The target was a probable Brix domain-containing ribosomal biogenesis protein from Methanobrevibacter.

Target sequence: MLISTSRKPSQKTRKFCKNLAHATGFTSVNRGKMNMRELLLKALEVDEYNLAIVNEIKGNPSRISFYSNKGEILLTLLIGATIENEKMNIAPSQLKIVSEVDELNVLGEIFDFDLVDKAEDNYILISKSDDSPARIYFINKFGDRLNFQINVKKIIEVSND

Starting minibinder sequence: SRREDRKAAIRILVRMYYQAGSAAELERMFERQVRENPLFSRSSPNFRQISDAFEALLSLVEERE

Predicted structure:
């Protein structure tokens, strides 16, 4: 998946995109002057398929929207994220998703990772949360949870009936 | 792996997009790949995504014309 941003992103938003790319093996690119059609072509040029756009509120990464290669919106999440400098120690080609939140099972298809019932290491955990719809954790190849995590404050599903 | 196969096919599509002088030429190049390249087989688990990427590139070529 290609990761990009709104135009003129803050340093916090740039760092979030870098962390997400490192944790998943996705490619992050600067938005520059590219419009949506140019971003979708850019995704193909770096041999990715789907597109994620991160938008900010007051300089904080606050929204991530996932788009198909046809530019159709697949899912939008309102988010809060930790911004950490840490070694990821993830094998991205072997990443799996363990989900406790059915509304986010679609991330298996969007990320193109296998959705599995259990994993011991090297997986994304979509966890239930008392204060929000979900939290997304990253568990490395040693079974350790990263400090990098995404609080999902709202899930905006788009019907694709 | 399925992801690596998809990435390989998309690299070929992008190369074809830059080489094709017309939409008709790009269509013929794609049809040849579907016949001759296992990565582009209709039985491939990636075929829908590859076909969608082809249609996106075809649309861009048509706009140049």
């Amino acid at each position: 998946m290609l990761i990009s941003t709104s135009r003129k992103p803050s340093q916090k938003t740039r760092k979030f995109c870098k962390n997400l790319a490192h944790a998943t093996g996705f490619t992050s690119v600067n938005r520059g002057k590219m419009n949506m059609r140019e971003l979708l072509l850019k995704a193909l040029e770096v041999d990715e398929y789907n597109l994620a756009i991160v938008n900010e509120i007051k300089g904080n990464p606050s929204r991530i929207s996932f788009y198909s290669n046809k530019g159709e919106i697949l899912l939008t999440l309102l988010i809060g994220a930790t911004i950490e400098n840490e070694k990821m120690n993830i094998a991205p080609s072997q990443l799996k998703i363990v989900s406790e939140v059915d509304e986010l099972n679609v991330l298996g298809e969007i990320f193109d990772f296998d959705l599995v019932d259990k994993a011991e290491d090297n997986y994304i955990l979509i966890s239930k949360s008392d204060d929000s719809p979900a939290r997304i954790y990253f568990i490395n190849k040693f079974g350790d949870r990263l400090n990098f995590q995404i609080n999902v404050k709202k899930i905006i599903e788009v019907s694709n009936d | 792996s399925r992801r690596e196969d998809r990435k390989a096919a998309i690299r070929i599509l992008v190369r074809m997009y830059y080489q094709a002088g017309s939409a008709a030429e790009l269509e013929r190049m794609f049809e040849r790949q579907v016949r001759e390249n296992p990565l582009f087989s209709r039985s491939s688990p990636n075929f829908r995504q590859i076909s969608d990427a082809f249609e996106a590139l075809l649309s861009l070529v048509e706009e140049r014309e």

All structures and binding effects described here were predicted by computation, and none was measured in a laboratory.

The first round introduced E62R into helix 3 of the binder, and predicted affinity rose. Neither glutamate nor arginine kept up any contact with the target, so the interface offered no direct explanation. A more positive binder may have suited the acidic patches on the target. The substitution was retained in the template, the best design so far and the basis for each new round.

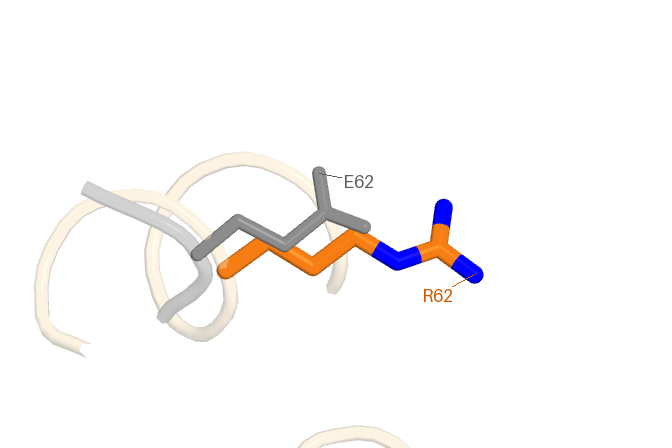
E62R, with the old side chain in gray and the new one in orange; target residues, blue in these close-ups, are too distant to be drawn here. Here and below, any dashes link polar atoms that lie close in one sampled model; the text counts only contacts that most of the models share.

S44T, in a binder loop, left predicted affinity essentially unchanged. Threonine adds a methyl group while keeping the hydroxyl of serine, and neither residue engaged the target consistently. The template kept its serine.

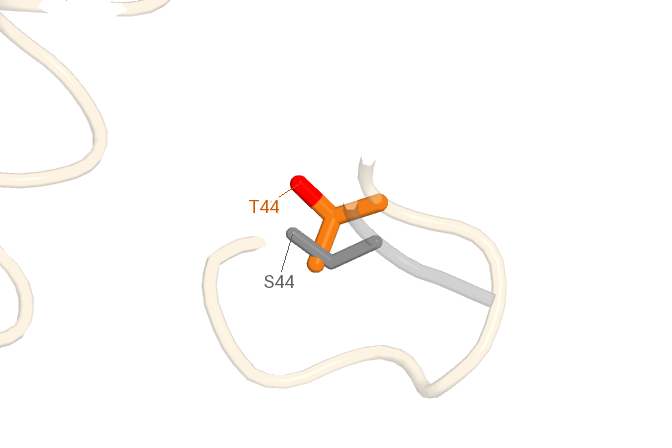
S44T, with no target residue near enough to be drawn.

Y18K, in helix 1, came out behind the template in the prediction. The tyrosine had formed a hydrogen bond with target E45, whereas the lysine only grazed that residue. Although lysine offered a complementary charge, its flexible chain was probably less able than the rigid tyrosine ring to hold a donor against the carboxylate.

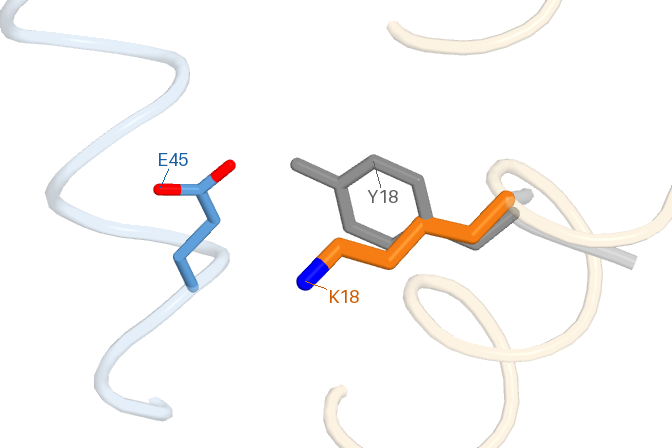
Y18K beside target E45.

Predicted affinity fell with R3K, near the start of helix 1. The arginine had rested against target F113, while the lysine lay against target D112 and hydrogen-bonded to its backbone. Elsewhere, binder R6 lost its packing with D112, binder K7 its salt bridge to target E48, and binder D52 its hydrogen bond to target Y49. Keeping the charge was apparently insufficient, perhaps because the flat guanidinium group of arginine sat better against an aromatic ring.

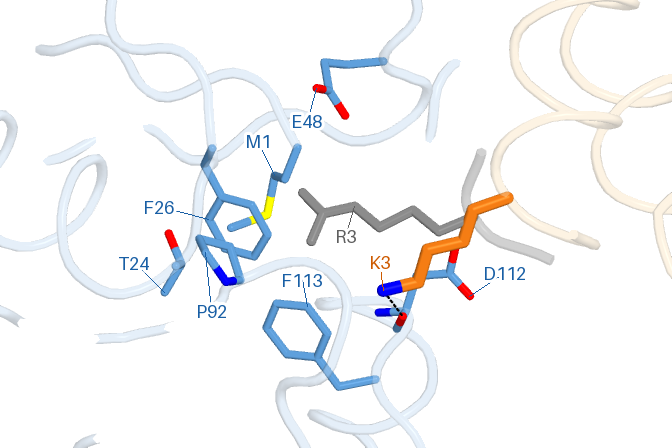
R3K among target residues including E48, P92, D112 and F113.

Y18E was expected to hurt binding. The hydrogen bond to target E45 disappeared, and the glutamate found no lasting partner, as might be anticipated for one carboxylate placed near another. Since neither charge had matched tyrosine, the position seemed to depend on the reach and placement of its hydrogen bond donor.

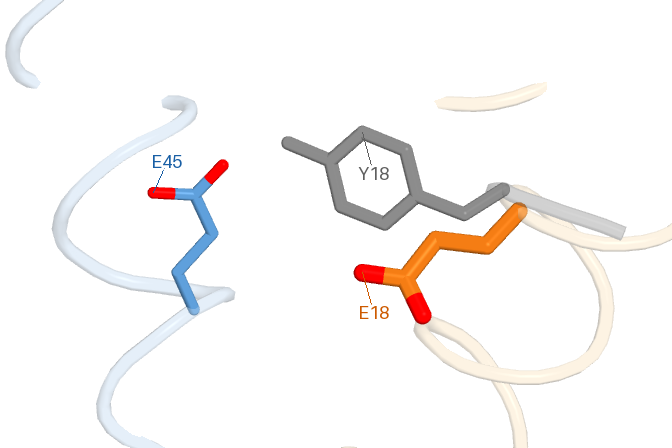
Y18E and the nearby target residue E45.

L60F, in helix 3, came out level with the template in the prediction. Leucine had made a hydrophobic contact with target L41, and phenylalanine preserved it while also reaching target R37. The site evidently had room for a larger nonpolar group, but the added contact brought no clear benefit, and leucine stayed.

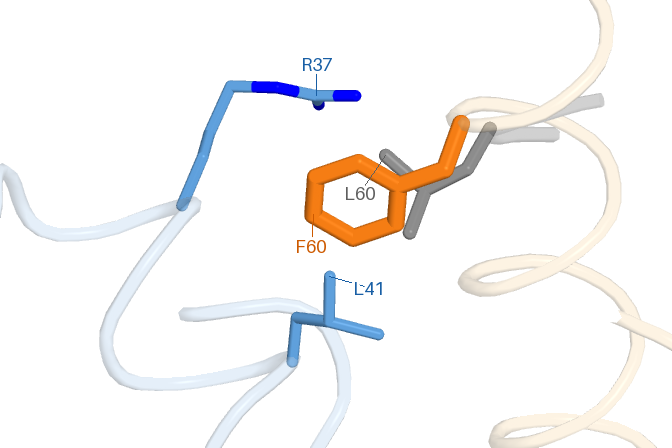
L60F next to target R37 and L41.

With L57E, also in helix 3, predicted affinity fell sharply. The leucine had nestled against L44 on a target helix, and with glutamate in its place the binder could no longer be positioned reliably on the target. The likely cause was the loss of a close nonpolar fit, compounded by the cost of stripping water from a charged group.

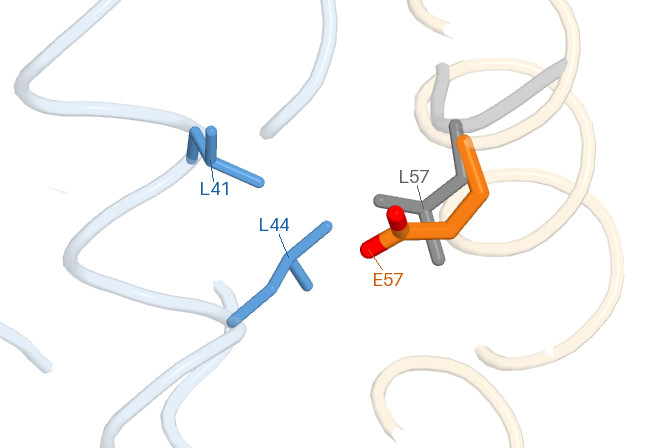
L57E near target L41 and L44, with the variant superimposed on the earlier design's pose.

The conservative substitution K7R, in helix 1, came out behind in the prediction. Lysine had lain against target D47 and formed salt bridges with both D47 and E48 in the same loop. Arginine kept these interactions and added a hydrogen bond to the backbone of D47. The contacts therefore did not account for the decline, and they showed that an extra hydrogen bond need not mean a better design.

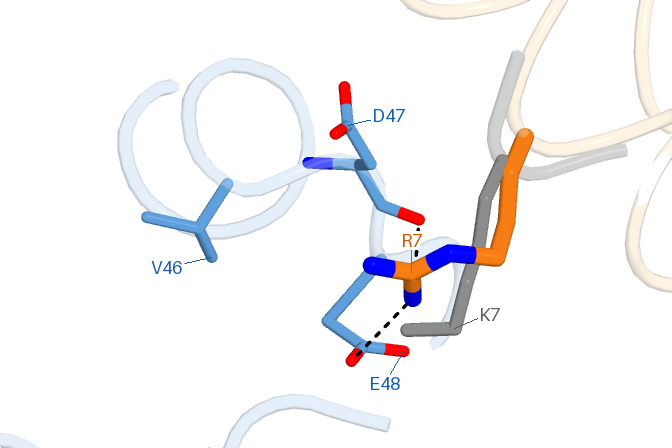
K7R alongside target V46, D47 and E48.

Q49R, in helix 3, was expected to help binding. The glutamine had leaned only on the target's Y49. Arginine maintained that contact, extended along target D112, formed salt bridges with D112 and target E109, and donated a hydrogen bond to the E109 backbone. Its length and positive charge appeared to let it cross the tyrosine and reach the acidic patch beyond. R49 joined R62 in the template.

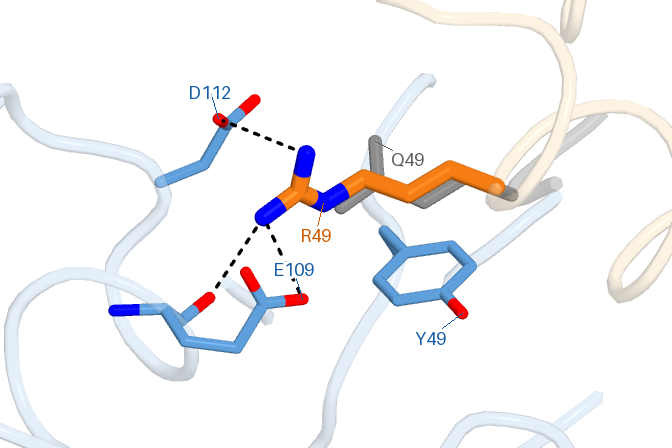
Q49R with target Y49, E109 and D112.

Predicted affinity dropped steeply with I10H, in helix 1. Isoleucine had fitted against target L44 and D47, but histidine retained only the contact with L44, and binder R3 lost its contact with target F113. A flat, polar ring was probably a poor replacement for a branched hydrocarbon at this spot, and it may have disturbed the seating of the helix.

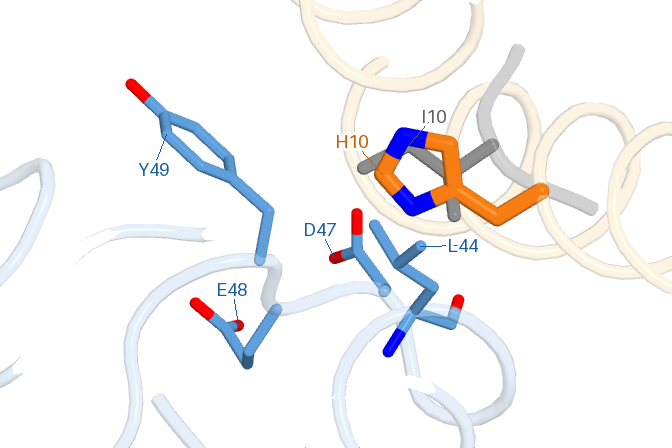
I10H amid target L44, D47, E48 and Y49.

E63M, near the end of helix 3, came out far behind the template in the prediction. The glutamate had formed a salt bridge with target R37, which methionine could touch but could not complement in charge. At a distance, binder R3 lost its hydrogen bond to the backbone of target P92 and its packing with target D112, and binder I10 parted from target D47. The salt bridge may thus have helped to anchor the whole binder.

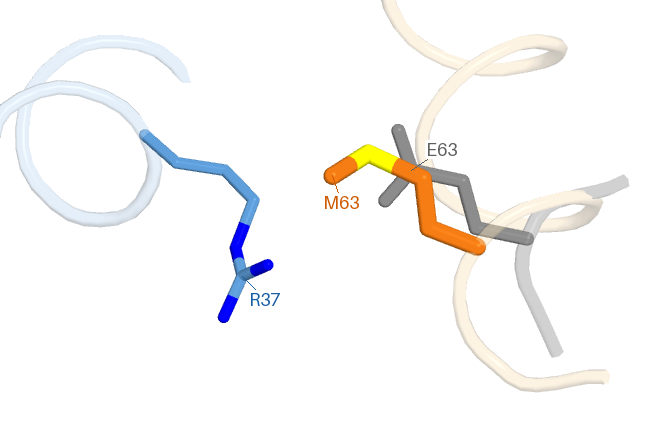
E63M opposite target R37.

L57M was expected to hurt binding. Methionine, like leucine, lay against target L44, so no lost contact explained the result. The decline was milder than with glutamate, which suggested that nonpolar character mattered most here and that the branched, less flexible shape of leucine also counted.

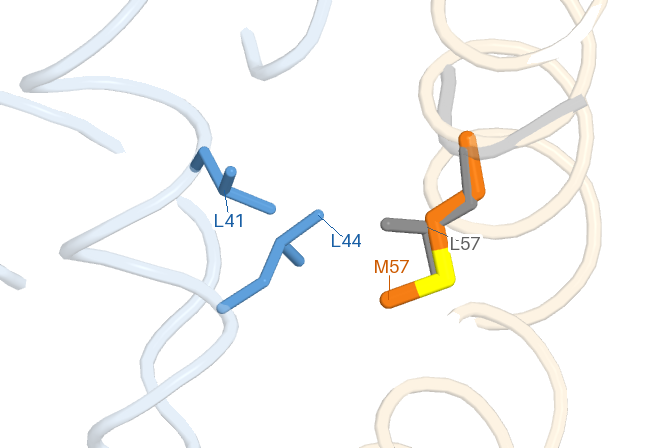
L57M with target L41 and L44.

A56F, in helix 3, raised predicted affinity substantially. Alanine had only brushed target N69, whereas the phenyl ring settled against N69 and the target's helical leucines L40, L41 and L44. Binder A53 also came into contact with L44, although binder D52 gave up a backbone hydrogen bond with N69. The ring seemed to cover a hydrophobic surface that alanine had been too small to reach. F56 was carried into the template.

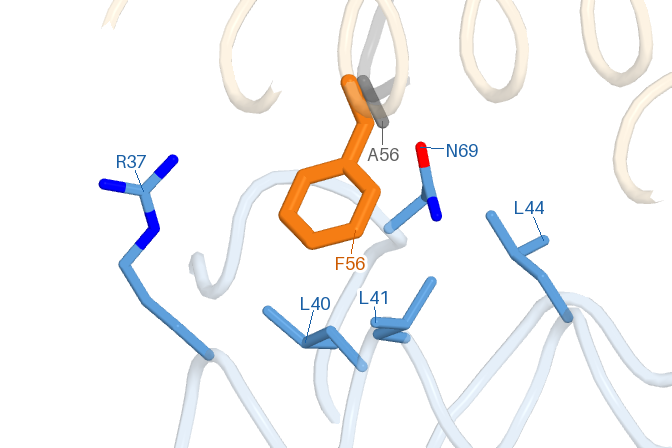
A56F among target R37, L40, L41, L44 and N69.

F56I came out behind this new template in the prediction. Isoleucine lost touch with the target leucines L40, L41 and L44 and rested instead against N69 and K70 in a target loop. Hydrophobicity alone was evidently not enough, and the shorter side chain, branched close to the backbone, probably could not extend to the surface that the ring had covered.

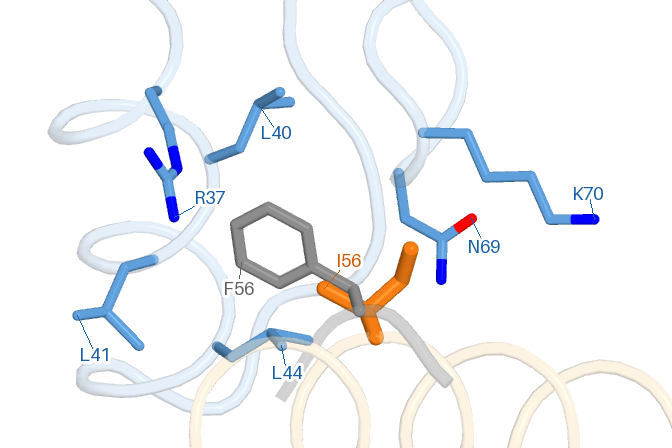
F56I with target R37, L40, L41, L44, N69 and K70.

Predicted affinity fell heavily with L57D. The leucine's contact with target L44 gave way to a complex with no dependable binding arrangement, as had happened with glutamate. Acidic side chains of both lengths had now fared much worse than methionine, supporting the inference that this position needed a well-fitted nonpolar residue.

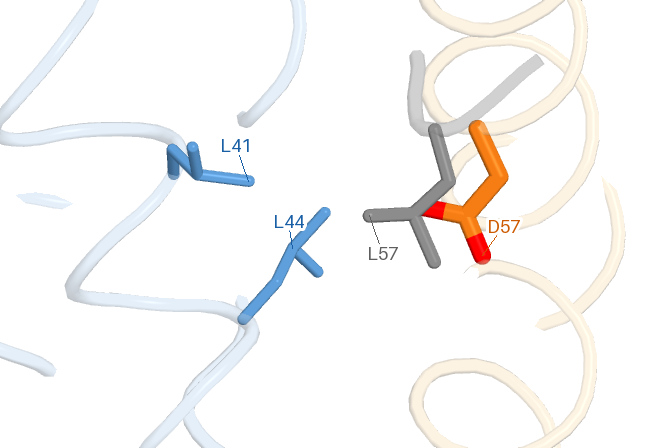
L57D near target L41 and L44.

The charge reversal R49E was expected to hurt binding. Glutamate still touched target Y49 but lost all of the arginine's interactions with target E109 and D112. Binder R2 also lost its salt bridge to target D114, and binder R3 its contacts with target P92 and F113. Binder D52 gained packing and a salt bridge with target K70, but these did not compensate. Since glutamine, arginine and glutamate all contacted the tyrosine, the advantage of arginine most plausibly lay in pairing with the acidic residues.

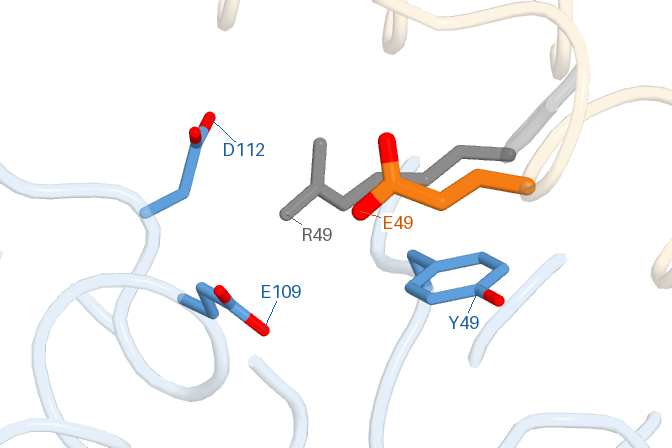
R49E with target Y49, E109 and D112.

F56H made no appreciable difference to predicted affinity. Of the leucines covered by phenylalanine, histidine reached only target L40, but it formed a hydrogen bond with target N69. Binder D52 and A53 gained contacts with target K70 and Y49, respectively, while binder R48 lost its salt bridge to target E109 and binder R49 its packing with target D112. Polar bonding may have offset the reduced hydrophobic coverage. Both rings had reached L40, unlike alanine and isoleucine, which suggested that a flat side chain of sufficient length suited the site. The template kept F56.

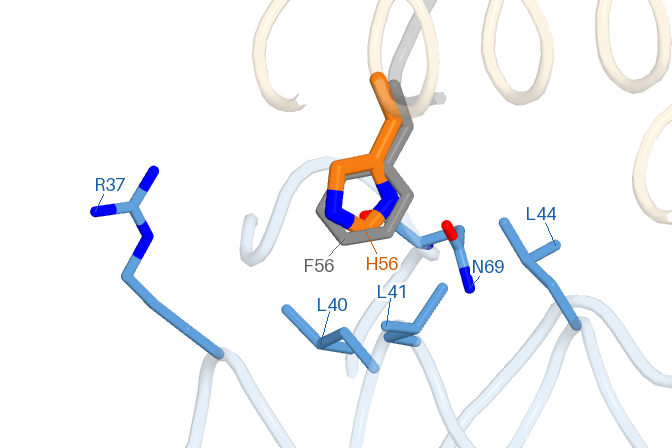
F56H among target R37, L40, L41, L44 and N69.

R6H, in helix 1, lowered predicted affinity. Arginine had formed salt bridges to target E48 and D112, whereas the shorter, largely uncharged histidine simply lay against target Y49. Binder K7 gained a hydrogen bond to the backbone of target D47 and binder D52 paired with target K70, but binder R3 lost its hydrogen bond to the backbone of target P92. A long, positive side chain seemed necessary to link the acidic loops, and arginine was kept.

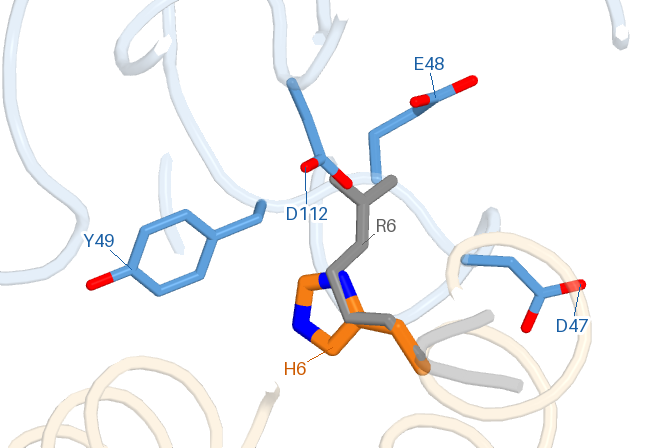
R6H with target D47, E48, Y49 and D112.

The best design overall combined E62R, Q49R and A56F. It came out far ahead of the starting design in the prediction, and its interface was modelled with confidence.

Final minibinder sequence: SRREDRKAAIRILVRMYYQAGSAAELERMFERQVRENPLFSRSSPNFRRISDAFEFLLSLVRERE

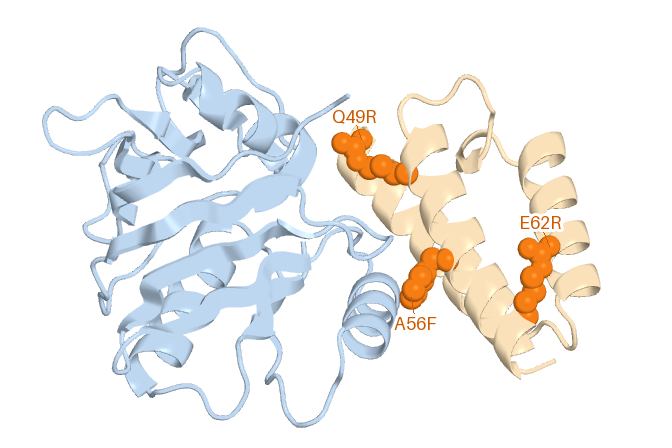
The whole final complex, with the target in pale blue, the binder in pale orange and the side chains that differ from the start as orange spheres.

Taken together, the predictions favored a binder that covered the target's L40, L41 and L44 with closely fitted side chains from helices 1 and 3. This meant isoleucine at binder position 10, leucine at 57, leucine or phenylalanine at 60, and a ring at 56, where histidine did about as well as phenylalanine. Binder V14 and A53 also lay against this surface but were never varied.

Around that core, the predictions favored charges matched to the target. Binder R6, K7 and R49 served the acidic region formed by target D47, E48, E109 and D112, supported by the untested R2, R11 and R48. Binder R3 rested against target F113, Y18 supplied a hydrogen bond to target E45, and E63 paired with target R37. Arginine was also preferred at binder position 62, without any direct contact.

The changes to avoid, according to the predictions, were above all an acidic residue at binder position 57, histidine at 10 and loss of the salt bridge at 63. Smaller penalties followed from lysine or glutamate at 18, glutamate at 49, histidine at 6 and isoleucine at 56. Even the conservative exchanges R3K, K7R and L57M were expected to hurt, so side-chain shape appeared to matter alongside charge and hydrophobicity.